# A nanobody on the lamprey liver-basic fatty acid binding protein

The target is fatty acid binding protein 10b, the liver basic type, from lampreys (Petromyzontidae). Proteins of this family are small β-barrels, capped by two short helices, that carry lipids inside. The binder is a nanobody, numbered here sequentially along its chain.

Structures and outcomes alike are model predictions; nothing here was measured in an experiment.

Target sequence: MAFNGKWKLISTDNYDEFMKICKFPDDVIAKGRDAVTETTIEQTGDKFVVKAVTNGKEVVNSFTLGQETSLTGTLGTSAKCIAVLEGGKLIYKVDKLTHTQEVKGDELIENVTAGNVTMIRKHKRVA

Starting nanobody: QVQLQESGGGLVQAGGSLRLSCAVSGSISSFYTMDWYRQAPGKQRELVASLTSSGSTNYADSVKGRFTITRDNAKNTVYLQMNSLKPEDTAVYYCHAAFLLLISLFMDYGYWGQGTQVTVSS

Computed backbone of the complex, before any changes:
Amino acid sequence: MAFNGKWKLISTDNYDEFMKICKFPDDVIAKGRDAVTETTIEQTGDKFVVKAVTNGKEVVNSFTLGQETSLTGTLGTSAKCIAVLEGGKLIYKVDKLTHTQEVKGDELIENVTAGNVTMIRKHKRVA
Amino acid sequence: QVQLQESGGGLVQAGGSLRLSCAVSGSISSFYTMDWYRQAPGKQRELVASLTSSGSTNYADSVKGRFTITRDNAKNTVYLQMNSLKPEDTAVYYCHAAFLLLISLFMDYGYWGQGTQVTVSS
């Protein structure tokens, strides 16, 4: 399964423009800019288990492709979404945001789109 | 930094009504959820009402049909209309707001107000 592995964030493009269009508070923008992120993905068939550790805080989410699920953040906020896999891209929408992930070699390319602004996050496989 | 300030609490007789307000120093339209919690003496804080950015609401069973959460984005204010109040509704009521950020799959940020006391007498 192409998504399987441990991934470390290595670059983020268009961060400031994305955070501006989303109107996040300055303290949120500052915390996200310097965040150290590691993500472990385990796909078994249509089922995904994703563990994300950001600045020492861990969140684990599980979902099945095509089925509505609740994704939960580190502070307990939940959002419903349906994730689909199309053409090798994992796609889901939460609130006003569209999120896609795609594996290209040893890189995981994460796009987060709000309106006309897309933030691009690249991750490197580390295990 | 986002600040939340509750108001509208007080003493009311059973069967009465109160409207709580939560003024927010940031843009309320950016929050994924706006919530009201309450904490009675000796009890854990419990969710009373929740309102999502899409307009979906959720209420604790003990308040359904009596309490209504609304918001006014132009005034950056969330309200809790509390009708048919009972002594067991006596608690400190807290406003809570959360942002949702899809970085590292799923991150959230939350803010709490200082609380406002509601006391319902027999």
């Amino acid at each position: 399964m192409a998504f399987n592995g441990k991934w470390k964030l290595i670059s983020t493009d268009n961060y400031d423009e994305f955070m501006k269009i989303c109107k996040f508070p300055d303290d949120v923008i500052a915390k996200g800019r310097d965040a150290v992120t590691e993500t472990t993905i385990e796909q078994t068939g249509d089922k995904f288990v994703v563990k994300a550790v950001t600045n020492g805080k861990e969140v684990v989410n599980s979902f099945t492709l095509g089925q509505e699920t609740s994704l939960t953040g580190t502070l307990g906020t939940s959002a419903k979404c349906i994730a689909v896999l199309e053409g090798g891209k994992l796609i889901y929408k939460v609130d006003k945001l569209t999120h896609t992930q795609e594996v290209k070699g040893d890189e995981l390319i994460e796009n987060v789109t709000a309106g006309n602004v897309t933030m691009i996050r690249k991750h490197k496989r580390v295990a | 930094q986002v600040q939340l300030q509750e108001s509208g609490g007080g003493l009311v007789q059973a069967g009465g009504s109160l409207r709580l307000s939560c003024a927010v120093s940031g843009s309320i339209s950016s929050f994924y959820t706006m919530d009201w919690y309450r904490q009675a003496p000796g009890k854990q804080r419990e969710l009373v009402a929740s309102l999502t950015s899409s307009g979906s609401t959720n209420y604790a069973d003990s308040v359904k049909g009596r309490f209504t959460i609304t918001r006014d984005n132009a005034k950056n204010t969330v309200y809790l209309q509390m009708n048919s109040l009972k002594p067991e509704d006596t608690a400190v009521y807290y406003c809570h707001a959360a942002f949702l950020l899809l970085i590292s799959l799923f991150m959230d940020y939350g803010y709490w107000g200082q609380g406002t006391q509601v006391t319902v007498s027999s």

In the starting model, the nanobody sat across the helical cap and the neighboring strand edges. The target's Met19, Phe24, Pro25 and Val28 formed a greasy patch, with Asp27 and Lys31 beside it. Beyond them lay Leu71, Val94 and Leu97, the polar turn from Gly73 to Thr77, and strands bearing Thr54, Glu110 and Arg121. The binder's long CDR3 made most of the contacts, while CDR1 and CDR2 reached toward Asp95.

## The Asp27 corner

The first variant carried a single edit, Tyr111Leu, near the end of CDR3. It was computed to be unfavorable, and the working design stayed as it was. Tyr111 had hydrogen-bonded to the target's Asp27, whereas the complex with Leu111 could not be modelled with confidence. Leucine's side chain cannot hydrogen-bond, which probably cost the binder its partner at this charged residue.

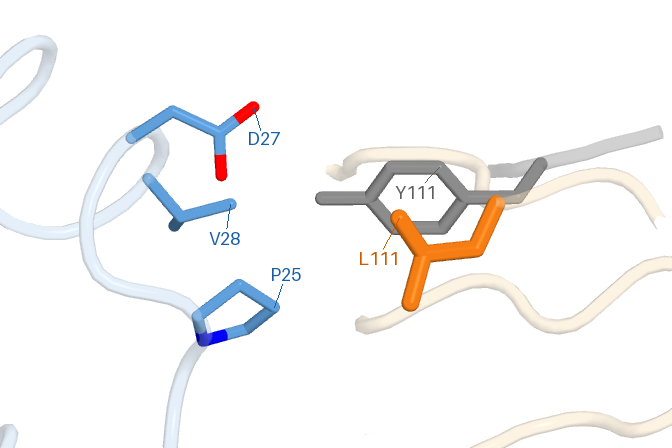
Close-up of Tyr111Leu near the target's Pro25, Asp27 and Val28, with the old side chain gray, the new one orange and the target's residues blue. The close-ups each come from a single predicted structure, whose polar contacts are dashed; the text goes by what most predictions agree on, which may be fewer bonds.

## CDR3 over the Arg121 strands

The next variant combined Ser29Phe/Ser30Lys in CDR1 with Ile103Thr/Met107Leu in CDR3. It was expected to reduce affinity, and none of its edits was kept. Ser29 had only grazed Lys96, and Ser30 Cys22 and Lys23; Ile103 had packed against Met119 and Arg121, and Met107 against Thr54. No reliable model of the new contacts emerged. Lys30 may have suffered from like charge near Lys23, but the four edits cannot be separated.

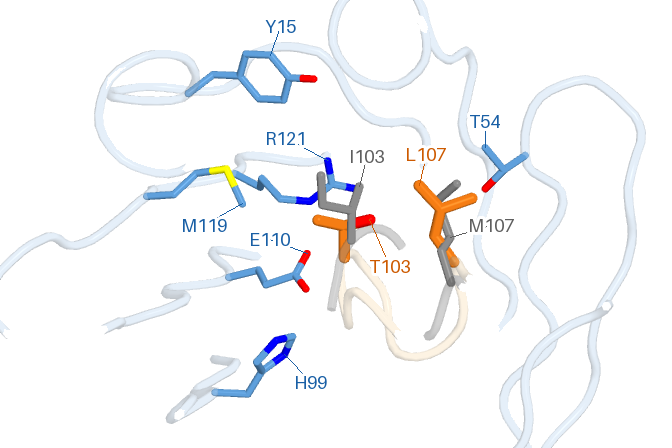
Close-up of Ile103Thr and Met107Leu beside the target's Tyr15, Thr54, His99, Glu110, Met119 and Arg121.

A variant with Ile103Thr/Leu105Ser, both in CDR3, followed. It was computed to be favorable and became the working design. Thr103 kept its packing on Arg121 but lost Met119. Leu105 had packed on Val50 and Tyr92; Ser105 only skimmed a largely polar group that included Thr37, Thr54 and Arg121. Nearby, Phe106 gained Val50, Val59 and Asn61, while Ser104 lost a hydrogen bond to Arg121. Smaller, more polar side chains may suit these strands better, though the pair shares the credit.

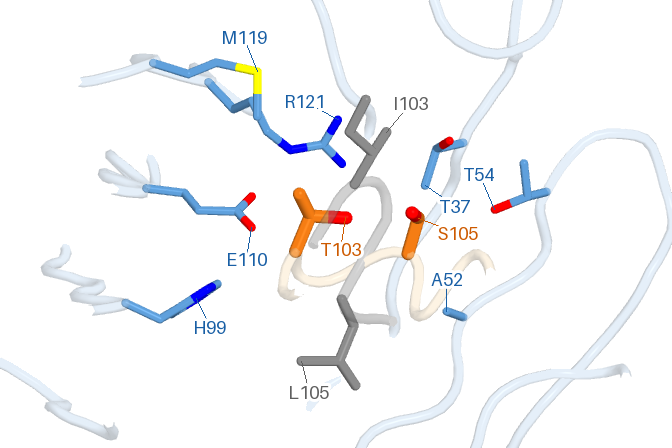
Close-up of Leu105Ser and Ile103Thr, with the old binder laid onto the new pose, near the target's Thr37, Ala52, Thr54, His99, Glu110, Met119 and Arg121.

Ser53Ala in CDR2 was then joined with Ser104Phe/Tyr109Arg/Tyr111Asn in CDR3. This variant was computed to be strongly unfavorable, so the working design was unchanged. Ser53 had hydrogen-bonded to Asp95, and Ser104 to Glu110 through both backbone and side chain. Tyr109 had packed on Val28 and Tyr111 on Pro25. The new complex had no trustworthy pose. A phenylalanine side chain cannot replace serine's hydrogen bond to Glu110, a likely part of the loss, but the individual shares are unknown.

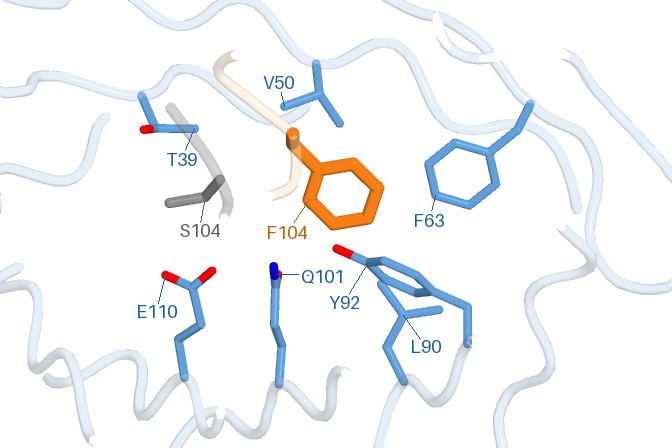
Close-up of Ser104Phe among the target's Thr39, Val50, Phe63, Leu90, Tyr92, Gln101 and Glu110.

The following variant changed the middle of CDR3 with Leu102Tyr/Phe106Ala. It was expected to reduce affinity greatly and was set aside. Leu102 had packed on Tyr92, Val94, Leu97 and His99, while Phe106 had covered Val50, Val59, Asn61 and Leu71. The variant's own contacts could not be modelled reliably. Alanine is much smaller than phenylalanine and probably left part of that surface uncovered; the effect of Tyr102 cannot be told apart from it.

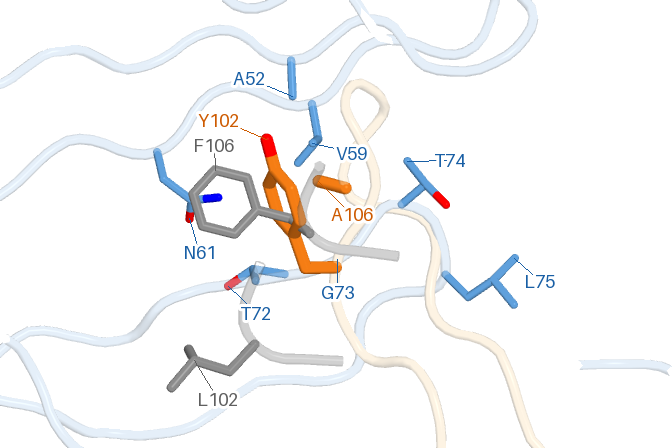
Close-up of Leu102Tyr and Phe106Ala, with the variant laid onto the earlier design's pose, near the target's Ala52, Val59, Asn61, Thr72, Gly73, Thr74 and Leu75.

## From the Phe24 loop to Arg121

Phe99Tyr/Met107Glu came next, one edit toward each end of the CDR3 contact surface. The variant was computed to be favorable, and both edits were carried forward. Residue 99 kept Phe24 and exchanged Val28 for Pro25. At 107, packing on Thr54 gave way to a salt bridge between Glu107 and the target's Arg121. Opposite charges offer a plausible reason for the gain. Still, Leu100 and Leu101 also shifted their contacts, and the two edits were not tested apart.

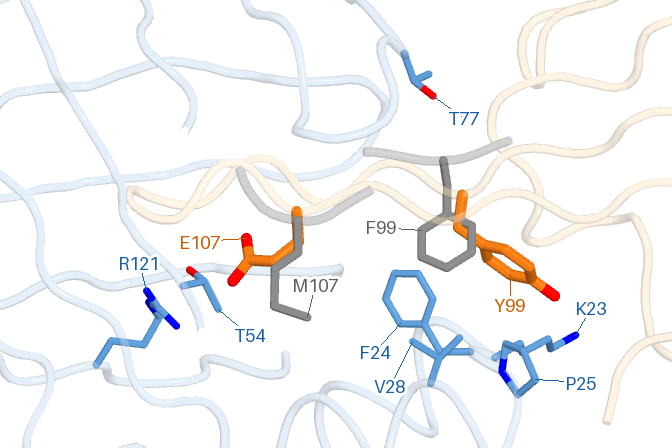
Close-up of Phe99Tyr and Met107Glu near the target's Lys23, Phe24, Pro25, Val28, Thr54, Thr77 and Arg121.

Another variant combined Ser29Pro in CDR1 with Leu100Ile/Leu101Phe/Tyr109Lys in CDR3. It was computed to be strongly unfavorable and was not adopted. Pro29 gained packing on Phe24, and Lys109 stayed on Val28 as Tyr109 had. However, Ile100 kept only Thr77, losing Ala79 and Val94, and residue 101 went from packing on Phe18 to a glancing touch on Met19. Val2 and Ser30 lost contacts too. This thinner hydrophobic packing probably contributed, but no single edit can be blamed.

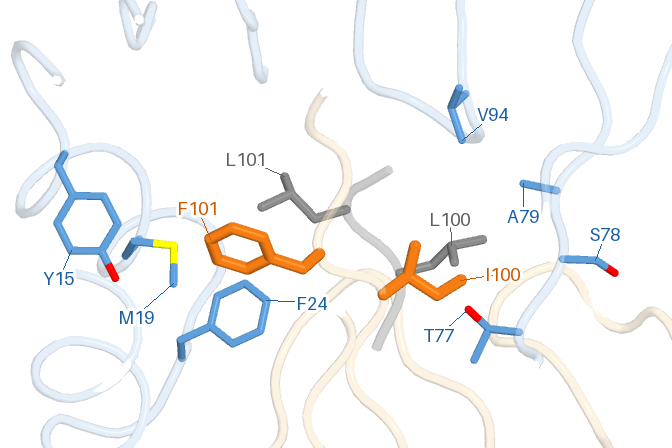
Close-up of Leu101Phe and Leu100Ile near the target's Tyr15, Met19, Phe24, Thr77, Ser78, Ala79 and Val94.

## CDR1 near Asp95 and the middle of CDR3

The next variant tested Tyr32Asp in CDR1 alone. It was expected to reduce affinity, leaving the working design in place. Tyr32 had packed on Ala79 and Asp95. Asp32 formed a salt bridge with Lys96 but lay close to Asp95, and Ser30 lost its contacts with Lys23. Repulsion between the two aspartates may have outweighed the attraction to the lysine.

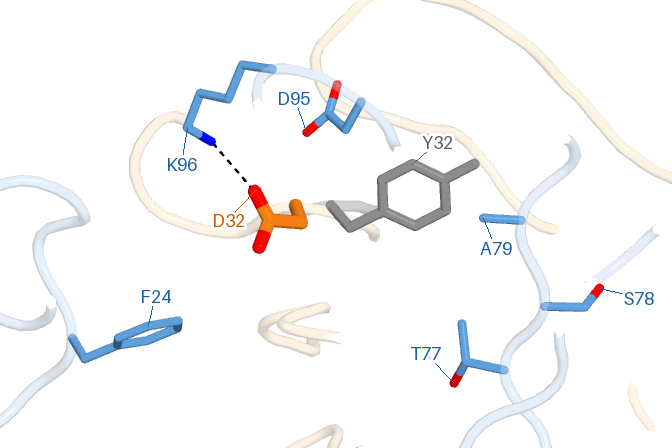
Close-up of Tyr32Asp among the target's Phe24, Thr77, Ser78, Ala79, Asp95 and Lys96.

Four edits then arrived together: Phe31Ile in CDR1 and Leu102Pro/Ser105Ala/Phe106Trp in CDR3. The variant was computed to be favorable, and all four entered the working design. Residue 31 had no steady target contact before or after. Pro102 left Leu71 and Val94 for Phe18, Met19, Phe24 and Leu97, while Trp106 moved from the Val50 and Val59 area onto Leu71 and Val94. Ala105 gave up a hydrogen bond to Arg121. Around them, Tyr32 moved from Asp95 to Ser78, and Ser53 lost its bond to Asp95. The new hydrophobic packing is a reasonable explanation, but the credit belongs to the group.

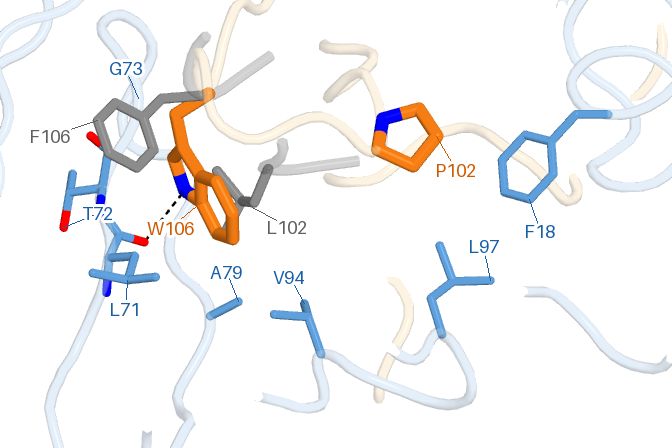
Close-up of Phe106Trp and Leu102Pro near the target's Phe18, Leu71, Thr72, Gly73, Ala79, Val94 and Leu97.

## The hydrophobic patch from Met19 to Leu97

Leu101Thr, in CDR3, was made by itself. It was computed to be unfavorable, and Leu101 remained. Leu101 had packed on Met19 and Phe24, whereas Thr101 merely brushed Phe24 and Val28. The smaller, more polar threonine probably filled this greasy spot poorly, and the hydrogen bond from Tyr32 to the backbone of Ser78 disappeared as well.

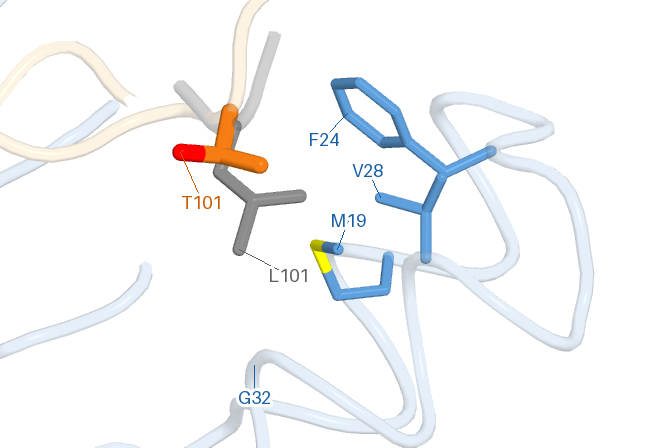
Close-up of Leu101Thr near the target's Met19, Phe24, Val28 and Gly32.

Ser30Lys was next combined with Pro102Phe/Trp106Phe/Glu107Leu. The variant was expected to reduce affinity, and the working design kept its own residues. Lys30 packed on Cys22 and Lys23 but lost Ser30's hydrogen bond to the backbone of Lys23. Phe102 met only Val94 in place of Pro102's four partners. Phe106 no longer packed on Leu71 and Val94, and Leu107 stayed on Thr54 like Glu107. Lost hydrophobic packing at 102 and 106 may account for much of the result, though the edits were not separated.

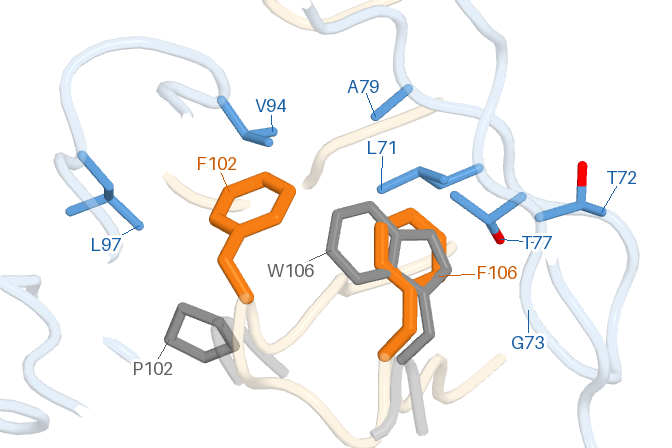
Close-up of Trp106Phe and Pro102Phe near the target's Leu71, Thr72, Gly73, Thr77, Ala79, Val94 and Leu97.

Pro102Leu was examined alone. It was computed to be neither favorable nor unfavorable, and Pro102 was retained. Leu102 kept Leu97 and gained Val94 but gave up Phe18, Met19 and Phe24. Both side chains are hydrophobic, so one set of greasy contacts may simply have offset the other.

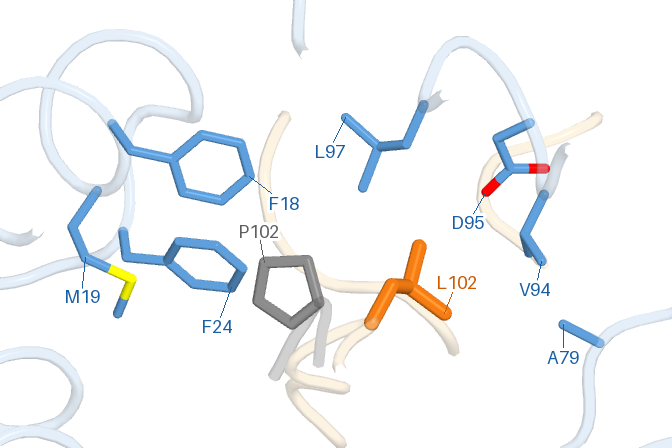
Close-up of Pro102Leu among the target's Phe18, Met19, Phe24, Ala79, Val94, Asp95 and Leu97.

## CDR1 at Thr77 and Ser78

Tyr32Asp was then placed in the current working design as a lone edit. It was computed to be favorable and was carried forward. Tyr32 had packed on Thr77, Ser78 and Ala79; Asp32 kept Thr77 and the side-chain hydrogen bond to the backbone of Ser78. Unlike the earlier Asp32, this one had no close approach to Asp95 in the model. The changed surroundings may explain why the same edit fared differently.

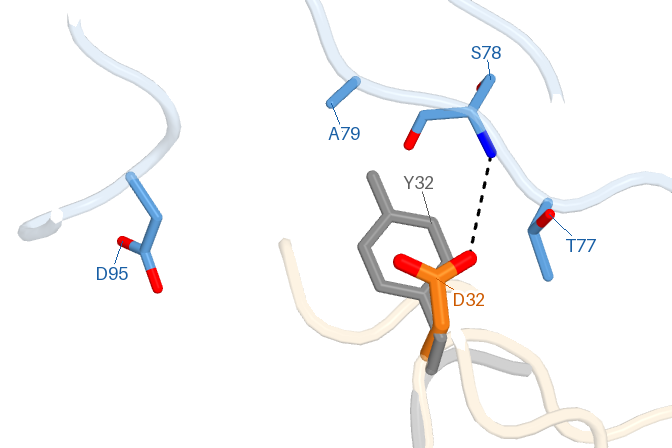
Close-up of Tyr32Asp near the target's Thr77, Ser78, Ala79 and Asp95.

## The Phe24 loop and the helices

The next variant paired Tyr99Trp with Leu101Phe. It was computed to be strongly unfavorable, and neither edit was kept. Trp99 held the same three partners as Tyr99: Phe24, Pro25 and Val28. Phe101 even added Tyr15, Val28 and Gly32 to Met19. Ser30 lost Phe24, and Asp32 lost its bond to Ser78, but these modest changes do not explain so large a drop.

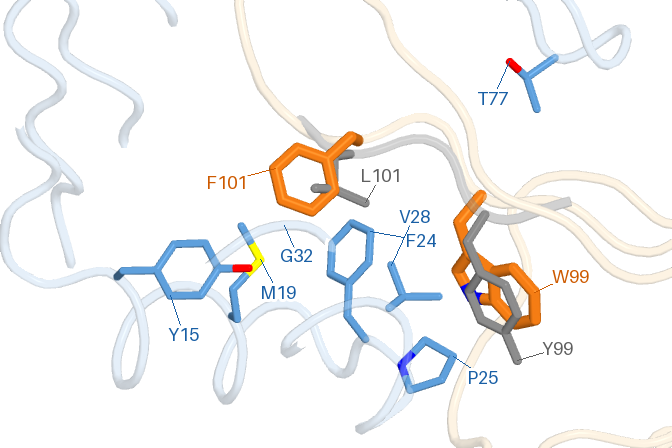
Close-up of Leu101Phe and Tyr99Trp near the target's Tyr15, Met19, Phe24, Pro25, Val28, Gly32 and Thr77.

Ala98Leu/Pro102Thr followed, both in CDR3. The variant was expected to reduce affinity greatly, so the working design held. Ala98 had packed on Leu75, and Pro102 on Phe18, Met19, Phe24 and Leu97. The variant gave no dependable pose. Threonine's polarity may fit poorly among those hydrophobic residues, but Leu98 could equally be responsible.

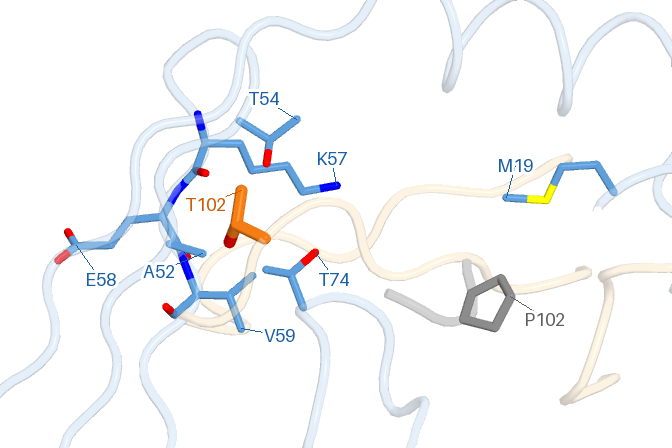
Close-up of Pro102Thr, with the variant laid onto the earlier design's pose, near the target's Met19, Ala52, Thr54, Lys57, Glu58, Val59 and Thr74.

Ser30Arg/Asp32Gly in CDR1 were joined with Tyr99Arg/Tyr111Trp in CDR3. This variant was computed to be strongly unfavorable and was rejected. Arg30 only grazed Cys22, and Gly32 had no steady contact. Arg99 hydrogen-bonded to the backbones of Cys22 and Lys23 but lost Pro25 and Val28. Trp111 packed on Pro25 and Val28 without the bonds to Asp27 and Lys31. Two new arginines near Lys23 may have brought unfavorable like charge, though the edits cannot be untangled.

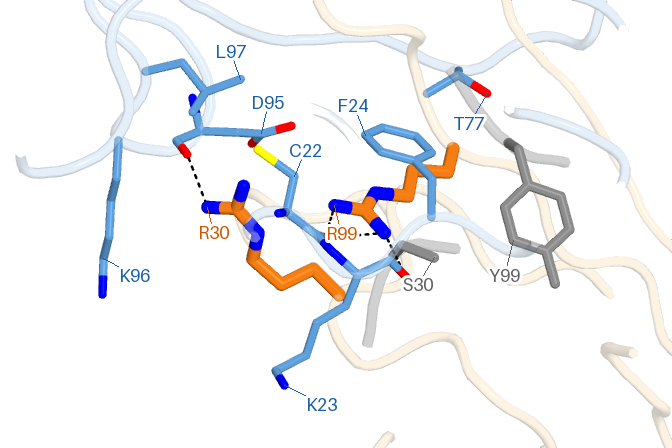
Close-up of Tyr99Arg and Ser30Arg near the target's Cys22, Lys23, Phe24, Thr77, Asp95, Lys96 and Leu97.

## The completed design

The best design overall was the one formed when Tyr32Asp joined the later working design. It was computed to be far more favorable than the starting nanobody, with a confidently modelled interface. It carries Phe31Ile, Tyr32Asp, Phe99Tyr, Leu102Pro, Ile103Thr, Leu105Ala, Phe106Trp and Met107Glu.

Final nanobody: QVQLQESGGGLVQAGGSLRLSCAVSGSISSIDTMDWYRQAPGKQRELVASLTSSGSTNYADSVKGRFTITRDNAKNTVYLQMNSLKPEDTAVYYCHAAYLLPTSAWEDYGYWGQGTQVTVSS

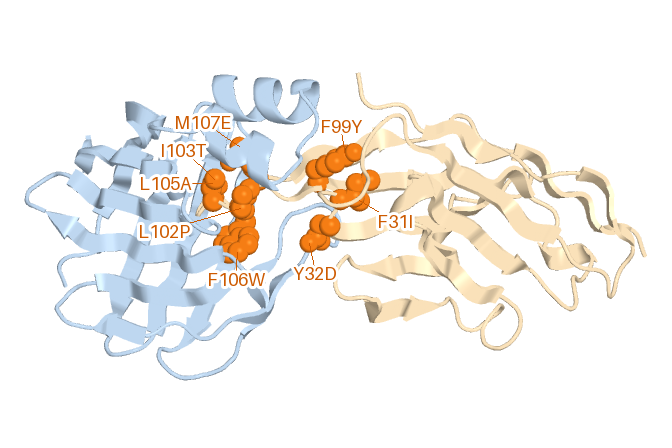
The whole final complex, with the target pale blue, the binder pale orange and the side chains that differ from the start shown as orange spheres.

## What this target wants from a binder

The predictions favor a hydrophobic center in CDR3. Leu101 suits the Met19 patch: threonine alone was unfavorable there, and phenylalanine appeared only in strongly unfavorable combinations. Position 102 accepts proline or leucine about equally, and Trp106 covers Leu71, Ala79 and Tyr92. Small residues at 103 and 105 sat well against the strands, though always with other edits.

The rim favors polar groups that match their neighbors. Tyr111 is best kept for Asp27 and Lys31, and Tyr99 for Phe24, Pro25 and Val28. Ser104 pairs with Glu110. Asp108, never altered, forms a salt bridge with Lys57 and hydrogen bonds around Thr74 to Thr77. Glu107 was favored in combination, but its salt bridge to Arg121 is absent from the final model, where it packs on Thr54.

In CDR1, Ser30 is the safer choice beside Lys23, since lysine and arginine appeared there only in unfavorable combinations. Asp32 depends on context: it was favored at Ser78 and disfavored near Asp95. The predictions therefore advise against adding positive charge near Lys23, shrinking the central hydrophobic side chains, or assuming that more contacts mean stronger binding.